Reshaping an antibody against a GIY-YIG nuclease family protein

The target was a GIY-YIG nuclease family protein from Burkholderiales, possibly a single domain of it: MATSPVLPSGAAAQRRALIRHYKDNPPPMGVYAVRCDAAQLVCVQSSMNLPGAFNRDQFQLRMGGHPDRPLQQAWHTYGEAALRFEVLDTLKRRADATDADYRSELAALRALWHEELAP

The starting binder was an antibody Fv: VH: QVQLQESGAEVMKPGASVKISCKATGYTFTDFHIEWVKQRPGHGLEWIGEIDPEDGDTYYNEKFKGKATFTADTSSNTAYMQLSSLTSEDSAVYYCARDYLGGLYWGQGTTLTVSS VL: DIELTQSPATLSVTPGDSVSLSCRASQSVKTGLHWYQQKSHESPRLLIKYATELLSGIPSRFSGSGSGTDFTLSINSVETEDFGMYFCQQSSSKVITFGGGTKLEIK

Predicted starting complex, target first:
């Protein structure tokens, strides 16, 4: 299973690096994890826009409105610094594929990574 | 200031469908899920499910699958819940809500009355 | 689903009394338990988040305690404006659930 290049440490640094890289290209799509070791929590998600997904997750967590409720509780309990974001895999765009094709492929890829990272 | 404004009270006949709206202001509509909750006297509060306005993804409480359908219109910052095949059991107050500060921030509620 | 059981169903008191309302979860919700007040013809109002954290603007006579499965909302010296319904809600899991409520009414 393919993985993205190693990103800078820290959620803010990862976000800035992704944004800068993708300003010149369509946003990468793929599968990522949000981890909280203290809570023994790994939340696997997919997105057609990885930089946007990281930004949205961080904003939702800070405002107390993240839809993954175990993750929101972990954030509340252990704080922002206890959560880390990691790109697990990317999916390249193709000229003959639709958004629906990508969403289906991303769902399958997320399921594989979810199984792989399950305790 | 976050505000969720729901559509007005509805009176419907059994077997009909109804669409309740929830207009969001004071935040970026696509940043958060919209939750839907049913309240009847003697039955407490029941979570119906949620929608992500960004991509239209939905998740339904099993009890309400086939009864409720969520949509969202990002051009008007409005979420919708359609209730189908109405019965008297659907008579209730329906709230839209959003997670905020660790709990839910609620609309004012929409009263639905289903009577023959 | 995580079931929340509130007791008592009704609590009749005189203003000035101190009261405790119970919420019990069918499995641990850790600290992910929140308390709401609902007065007649109004939407629920968040009082306490994460078991113990009082929201800004809520009177200090309200307090919350507990973790895991057993939670308590306390009102020290009930005032006439406090009568109404009180609900607990858990956010420890993807599926939100609510308690059945406790009605606080004047004796």
């Amino acid at each position: 299973m393919a993985t993205s290049p190693v990103l800078p440490s820290g959620a803010a640094a990862q976000r800035r690096a992704l944004i800068r890289h993708y300003k010149d290209n369509p946003p990468p799509m793929g599968v990522y994890a949000v981890r909280c070791d203290a809570a023994q929590l790994v939340c696997v998600q997919s997105s057609m826009n990885l930089p946007g997904a990281f930004n949205r997750d961080q904003f939702q967590l800070r405002m107390g409105g993240h839809p993954d409720r175990p993750l929101q509780q972990a954030w509340h309990t252990y704080g922002e610094a206890a959560l880390r974001f990691e790109v697990l895999d990317t999916l390249k765009r193709r000229a003959d594929a639709t958004d629906a094709d990508y969403r289906s492929e991303l769902a399958a890829l997320r399921a594989l990574w979810h199984e792989e990272l399950a305790p | 200031q976050v505000q969720l404004q729901e559509s007005g009270a509805e009176v419907m006949k059994p077997g009909a469908s109804v669409k309740i709206s929830c207009k969001a202001t004071g935040y970026t509509f696509t940043d958060f899920h919209i939750e839907w909750v049913k309240q009847r006297p003697g039955h407490g509060l029941e979570w119906i499910g949620e929608i992500d306005p960004e991509d239209g993804d939905t998740y339904y409480n099993e009890k309400f699958k086939g009864k409720a359908t969520f949509t969202a219109d990002t051009s008007s910052n409005t979420a919708y819940m359609q209730l189908s095949s109405l019965t008297s059991e659907d008579s209730a107050v329906y709230y839209c809500a959003r997670d905020y500060l660790g709990g839910l921030y609620w609309g004012q509620g929409t009263t639905l009355t289903v009577s023959s | 689903d995580i079931e929340l059981t509130q007791s008592p169903a009704t609590l009749s008191v005189t203003p000035g009394d101190s009261v405790s309302l119970s919420c019990r979860a069918s499995q641990s919700v850790k600290t992910g338990l929140h308390w709401y007040q609902q007065k007649s013809h109004e939407s629920p109002r968040l009082l306490i988040k994460y078991a113990t954290e009082l929201l800004s603007g809520i009177p200090s006579r309200f307090s919350g305690s507990g973790s895991g499965t057993d939670f308590t909302l306390s009102i020290n010296s009930v005032e006439t404006e406090d009568f109404g319904m009180y609900f607990c809600q858990q956010s420890s899991s993807k599926v939100i659930t609510f308690g059945g409520g406790t009605k606080l009414e004047i004796k």

The site on the target ran from R56, F59, Q60 and M63 on a helix, through a loop holding G64, G65, P67 and D68, to the helical residues R69, P70, Q72, Q73, H76 and T77. Every structure and binding outcome here was computed, and none came from an experiment.

Antibody residues are marked HC (heavy chain) or LC (light chain), and unmarked residues belong to the target. Numbering is sequential along each chain. Each mutant was made from, and compared with, the baseline, meaning the best design up to that point.

1. The first mutant combined HC H33→V in CDR-H1 with LC L54→S in CDR-L2. The histidine had rested against target P67, while the leucine had no lasting contact with the target. Predicted affinity increased, and both replacements entered the baseline. The valine still lay against P67, and the serine stayed out of contact. A small nonpolar side chain plausibly suits a proline ring, but the contacts did not reveal which replacement helped.

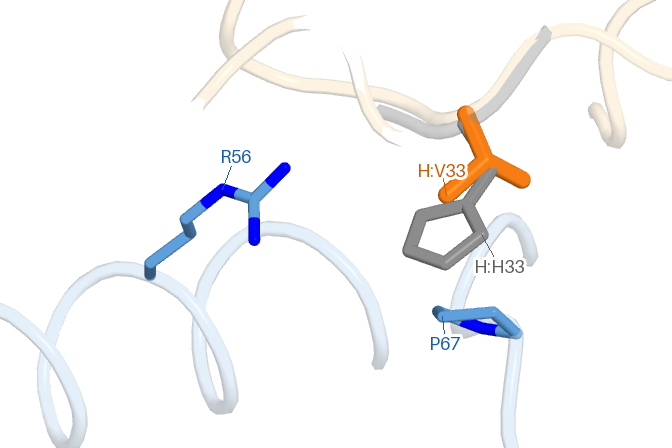
HC H33→V near target R56 and P67, with the old side chain in gray, the new one in orange and target residues in blue. Each close-up shows one of several predicted models, with close polar atoms joined by dashes; the discussion ignores those that don't recur across predictions.

2. HC D52→E, HC D99→T and LC E53→T changed three acidic residues. HC D52 had formed a salt bridge with R56, HC D99 had touched G65 and paired with R69, and LC E53 had hydrogen-bonded to H76. The mutant was predicted to bind far more weakly. HC E52 kept its salt bridge and HC T99 still met G65, but the pairing with R69 was gone and LC T53 only grazed H76. Either loss, or the longer reach of HC E52, could have contributed.

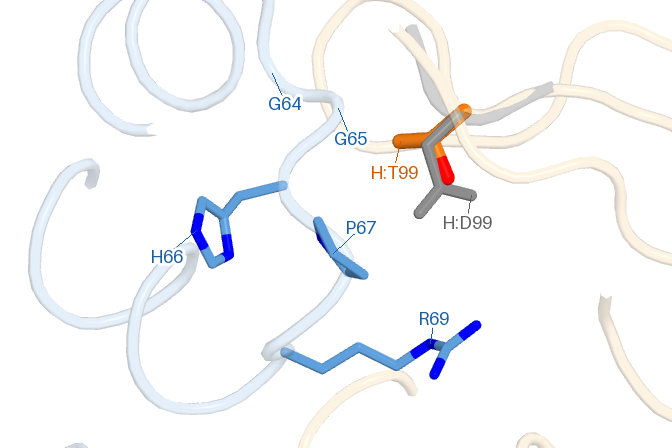
HC D99→T beside target G64, G65, H66, P67 and R69.

3. HC D99→K reversed the CDR-H3 charge that paired with R69, and LC S93→N altered a CDR-L3 residue at the fringe of R69 and P70. This mutant came out far behind in the prediction, with no reliable binding arrangement. A lysine aimed at an arginine may have been repelled, though no contacts were available to confirm it.

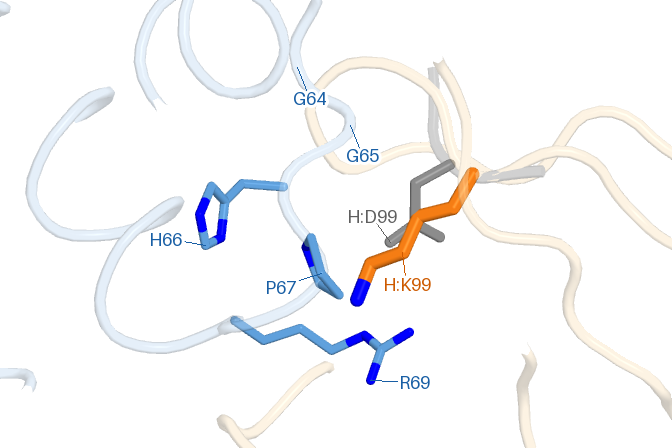
HC D99→K laid onto the baseline pose, with target G64, G65, H66, P67 and R69.

4. HC D99→E, HC Y100→A and HC L101→D rewrote a stretch of CDR-H3. The aspartate had met G65 and R69, the tyrosine had leaned on M63, and the leucine had shared a main-chain hydrogen bond with M63. The set was expected to reduce affinity sharply, and the complex could not be modelled with confidence. Keeping a negative charge at HC 99 was evidently not enough, but the cause could not be assigned to one replacement.

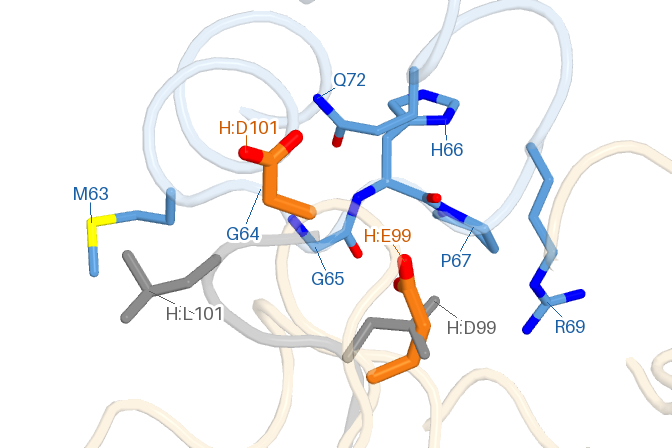
HC D99→E and HC L101→D laid onto the baseline pose, with target M63, G64, G65, H66, P67, R69 and Q72.

5. HC D31→E lengthened a CDR-H1 residue that touched F59 and bonded through its backbone to Q60. LC Y50→F removed the hydroxyl from a CDR-L2 ring lying against H76. Predicted affinity fell steeply, and no trustworthy pose emerged. Both replacements were chemically conservative, and the earlier contacts did not explain so large an effect.

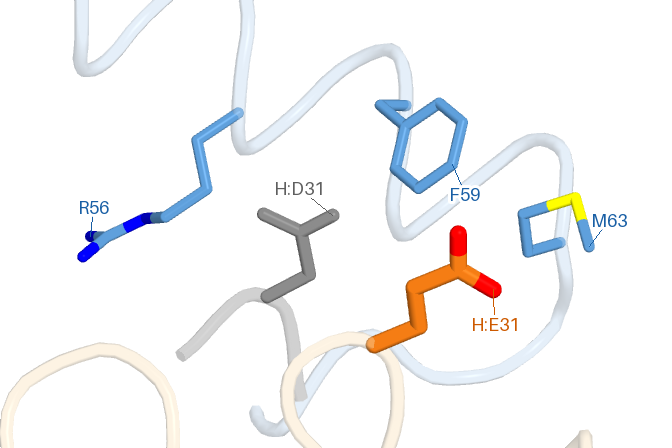
HC D31→E near target R56, F59 and M63.

6. Next came HC E54→R, HC D99→G and HC L101→K. The CDR-H2 glutamate had lain against R56, the aspartate had contacted G65 and R69, and the leucine had bonded to the M63 backbone. The mutant was predicted to bind more tightly and became the baseline. HC R54 packed against R56 despite their like charges, HC G99 only brushed G64 and G65, and HC K101 kept the backbone bond. HC D31 gained a backbone bond to R56 and LC S91 reached R69, while HC Y100 left M63. The salt bridge from HC 99 was therefore dispensable in this setting, perhaps because HC E35 and HC E50 already balanced the charge of R69.

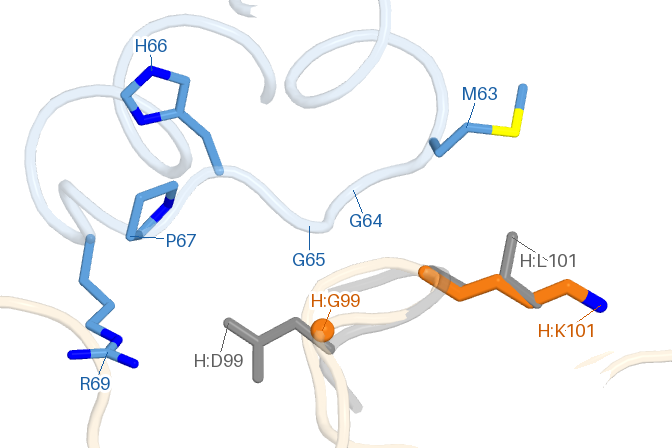
HC D99→G and HC L101→K with target M63, G64, G65, H66, P67 and R69.

7. This mutant carried HC E35→N, HC G103→T and LC Y50→V. The glutamate had paired with R69, the glycine had skimmed G64, and the tyrosine had covered Q73 and H76. Together they were predicted to diminish binding greatly, leaving no dependable pose. Removing another acid from around R69 was a plausible cause, as was trading a broad ring for a short valine.

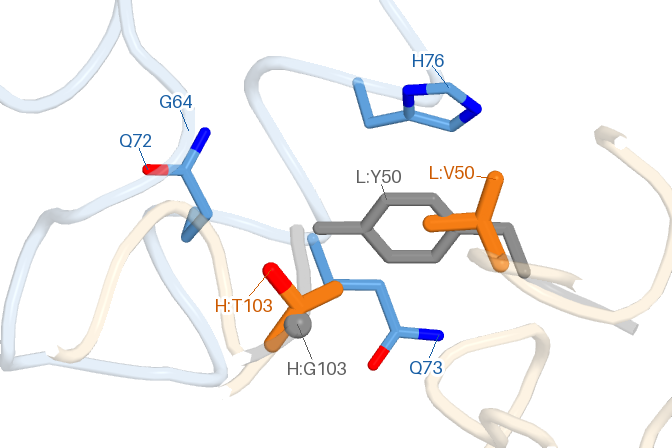
LC Y50→V and HC G103→T laid onto the baseline pose, with target G64, Q72, Q73 and H76.

8. HC V33→H restored the original residue against P67, and HC G99→A added a methyl group where glycine had scarcely reached G64 and G65. Predicted affinity was essentially unchanged, so the baseline stayed. The histidine met P67 and the alanine settled against G65. LC S92 gained a hydrogen bond to Q73, while HC D31 lost its backbone bond to R56. The replacements may each have been neutral, or may have offset one another.

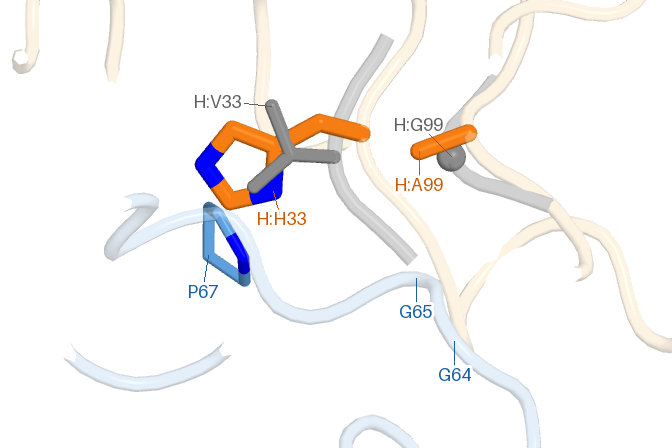
HC V33→H and HC G99→A with target G64, G65 and P67.

9. HC G99→A returned, joined by HC F32→L and HC K101→D. The glycine had been at the edge of G64 and G65, the phenylalanine had spanned F59, Q60, M63 and G65, and the lysine had bonded to the M63 backbone. The mutant came out ahead in the prediction, and all three replacements were carried forward. HC L32 touched only M63, HC A99 met G65, and HC D101 made main-chain bonds to both M63 and G64. HC D52 gained a hydrogen bond to Q60, HC Y100 returned to M63 and LC K30 reached Q73. Meanwhile HC D31 lost its backbone bonds and LC Y50 left Q73. The smaller leucine may have let CDR-H3 settle closer to the target loop, whose glycines leave its backbone accessible.

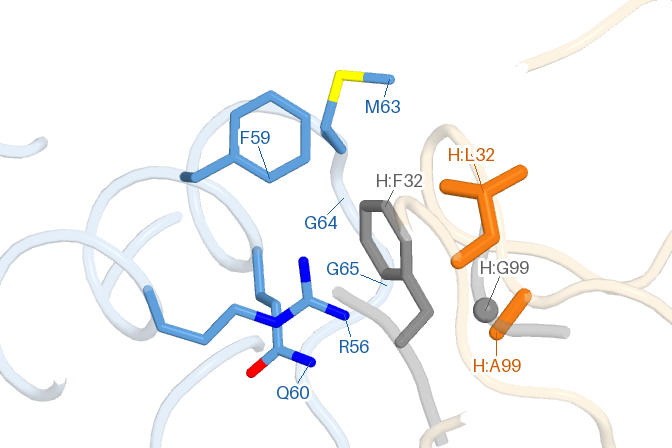
HC F32→L and HC G99→A with target R56, F59, Q60, M63, G64 and G65.

10. HC A99→L, HC Y100→N and LC S93→N replaced residues that had, respectively, touched G65, leaned on M63 and bonded through the backbone to R69. The prediction was about level with the baseline, which was retained. The leucine still met G65, while HC N100 only skirted M63 and G64, and LC N93 only skirted R69 and P70. HC 99 apparently had room for a larger nonpolar group, which may have compensated for the looser contacts.

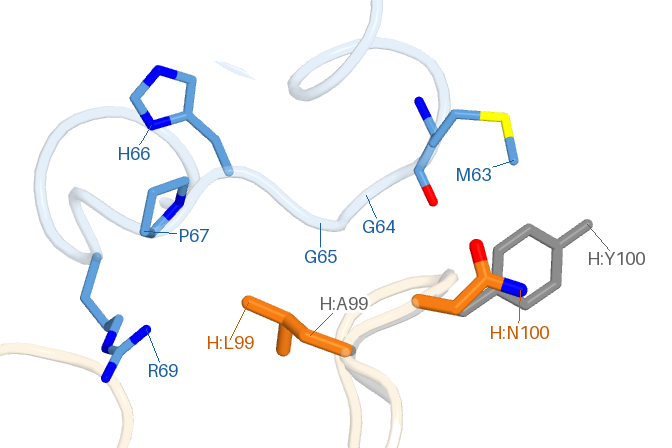
HC A99→L and HC Y100→N with target M63, G64, G65, H66, P67 and R69.

11. The replacements here were HC D31→E, HC D101→T and LC Y50→L. The old residues had contacted F59, the backbone of M63 and G64, and H76, respectively. Predicted affinity decreased substantially. HC E31 kept F59 and added a backbone bond to Q60, HC L32 reached F59 and Q60, and LC L50 still touched H76. However, HC T101 lost its main-chain bonds, HC Y100 left M63, and the hydrogen bonds from HC D52 to Q60 and LC E53 to H76 disappeared. The extra CDR-H1 contact seemingly could not offset these losses.

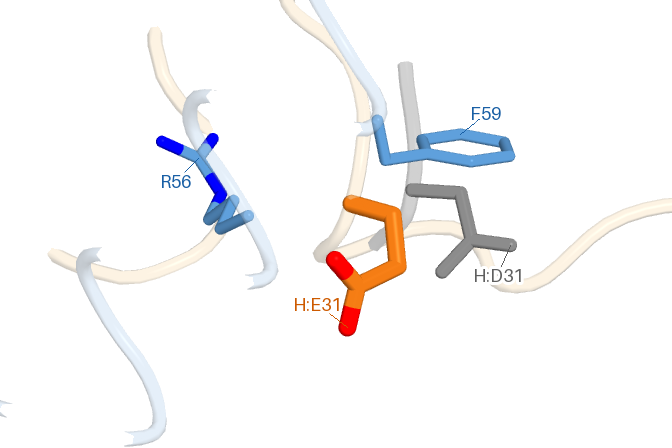
HC D31→E near target R56 and F59, with the baseline binder laid onto the new pose.

12. HC E50→Y, HC D101→M and LC K94→Y were tried together. The CDR-H2 glutamate had paired with R69, and the aspartate had bonded to the M63 and G64 backbone. The CDR-L3 lysine, close to the like charge of R69, had hydrogen-bonded to the P67 backbone and through its own backbone to R69. The mutant was predicted to bind much more weakly, and its pose shifted. HC Y50 lay against P67, while LC Y94 bonded to D68 and R69 and packed against D68 and P70. HC M101 hardly reached M63, and HC G102 lost its main-chain bond to G64. The new aromatic contacts were probably a poor exchange for the salt bridge and the backbone pairing.

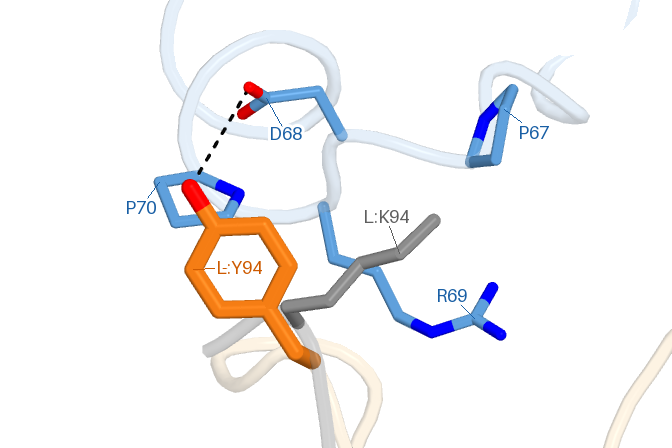
LC K94→Y with target P67, D68, R69 and P70.

13. HC G102→T put a side chain on a residue bonded to the G64 backbone, and LC K94→E reversed the charge of the lysine bonded to P67 and R69. The pair was expected to reduce affinity markedly. The threonine merely packed against G64, and HC D101 also lost its bond there. LC E94 kept the backbone bond to R69, but gave up P67 and sat near the negative D68. A disturbed CDR-H3 backbone and charge repulsion were both plausible causes.

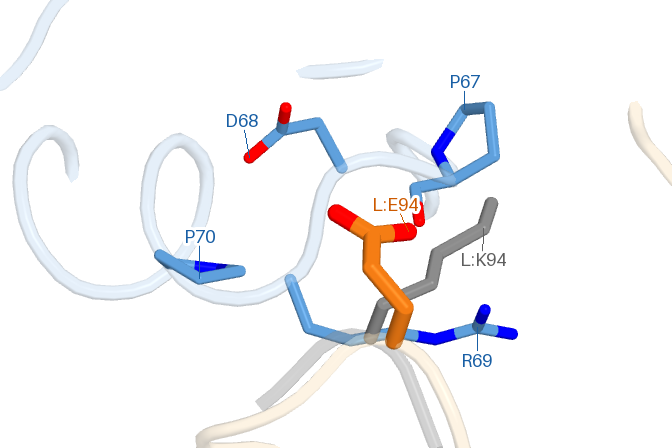
LC K94→E with target P67, D68, R69 and P70.

14. LC K94→E, at the lysine that bonded to P67 and R69, was now paired with LC E53→T, at the glutamate that bonded to H76. Predicted affinity dropped a long way. The threonine made only glancing contact with H76, and LC E94 again lost P67 and approached D68. LC Y50 gained Q73, but LC S93 lost its bond to R69. An acid at LC 94 looks attractive beside an arginine, yet the neighboring D68 may have made it a liability.

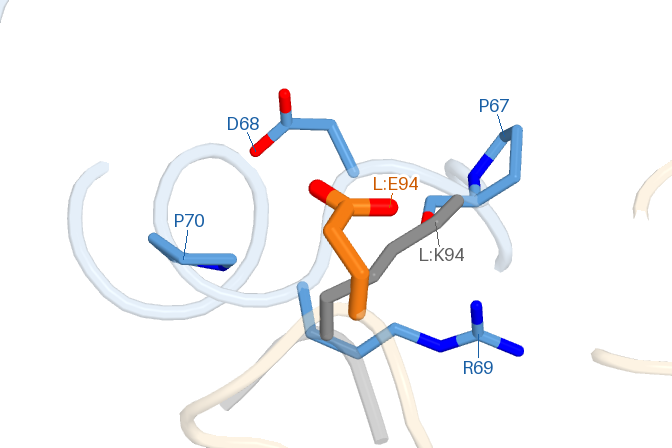
LC K94→E beside target P67, D68, R69 and P70.

15. HC V33→H and HC R54→E restored starting residues at positions touching P67 and R56, while HC D101→E lengthened the residue bonded to M63 and G64. The mutant came out behind in the prediction. HC H33 kept P67 and HC E54 formed a salt bridge with R56, but HC E101 bonded only to M63. HC L32 moved from M63 to G65, and HC D31 gained a bond to Q60 as HC D52 lost one. LC S93 also released R69. The added charge pair apparently did not make up for the altered fit along the loop.

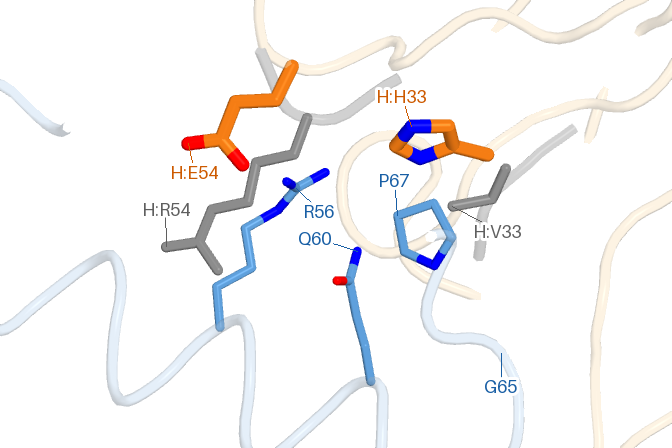
HC V33→H and HC R54→E with target R56, Q60, G65 and P67.

16. HC E50→V, LC S92→V and LC S93→V placed valines where there had been a salt bridge to R69, a hydrogen bond to Q73 and a backbone bond to R69. They were predicted to diminish binding severely, and no credible pose was found. Nonpolar side chains likely left this charged, polar patch short of partners.

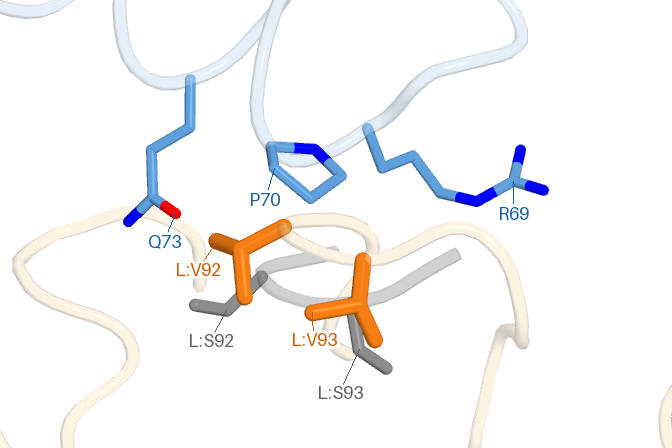
LC S93→V and LC S92→V laid onto the baseline pose, with target R69, P70 and Q73.

17. HC G103→S changed a CDR-H3 glycine that just brushed G64, and LC I96→V shortened a CDR-L3 side chain resting on R69. The mutant was predicted to bind far more weakly. The serine made no lasting contact, the valine still touched R69, and LC S93 lost its backbone bond to R69. These modest differences did not explain the size of the drop.

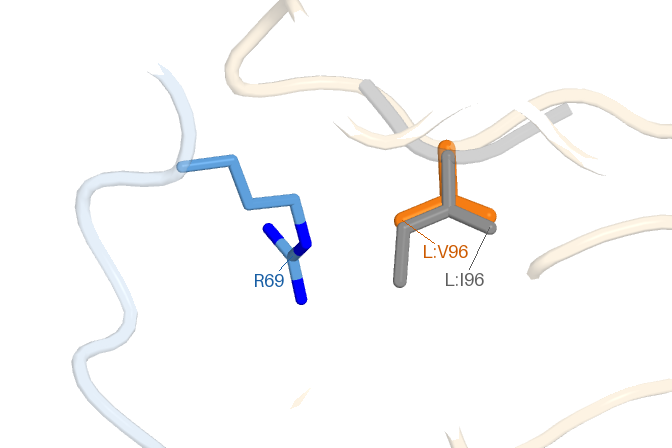
LC I96→V beside target R69.

Mutant 9 was the best design overall, with a confidently modelled interface and a predicted affinity far above the start. It carried HC F32→L, HC H33→V, HC E54→R, HC D99→A, HC L101→D and LC L54→S.

Its sequences were: VH: QVQLQESGAEVMKPGASVKISCKATGYTFTDLVIEWVKQRPGHGLEWIGEIDPRDGDTYYNEKFKGKATFTADTSSNTAYMQLSSLTSEDSAVYYCARAYDGGLYWGQGTTLTVSS VL: DIELTQSPATLSVTPGDSVSLSCRASQSVKTGLHWYQQKSHESPRLLIKYATESLSGIPSRFSGSGSGTDFTLSINSVETEDFGMYFCQQSSSKVITFGGGTKLEIK

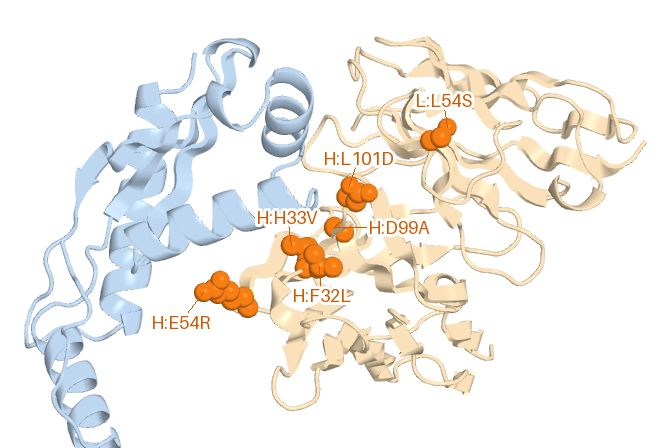
The final complex, with the target in pale blue, the binder in pale orange and side chains that differ from the start as orange spheres.

Because replacements always came in groups, the lessons for single positions are inferences. The predictions favored surrounding R69 with acids at HC E35 and HC E50, packing from LC I96 and LC S91, and backbone bonds from LC S93 and LC K94. Along M63, G64 and G65, they favored main-chain pairing through HC D101 and HC G102, leucine at HC 32, and glycine or a nonpolar residue at HC 99. At one end of the site, R56 and Q60 were served by HC D52, and a further acid at HC 54 was not needed. Valine or histidine at HC 33 could cover P67. At the other end, Q73 and H76 were met by polar LC S92 and LC E53 and the ring of LC Y50.

The predictions argued against removing HC E35 or HC E50, placing an acid near D68 at LC 94, and shortening LC E53 to threonine. They also disfavored mutants that lengthened HC D31, replaced LC Y50 or added side chains to HC G102 or HC G103.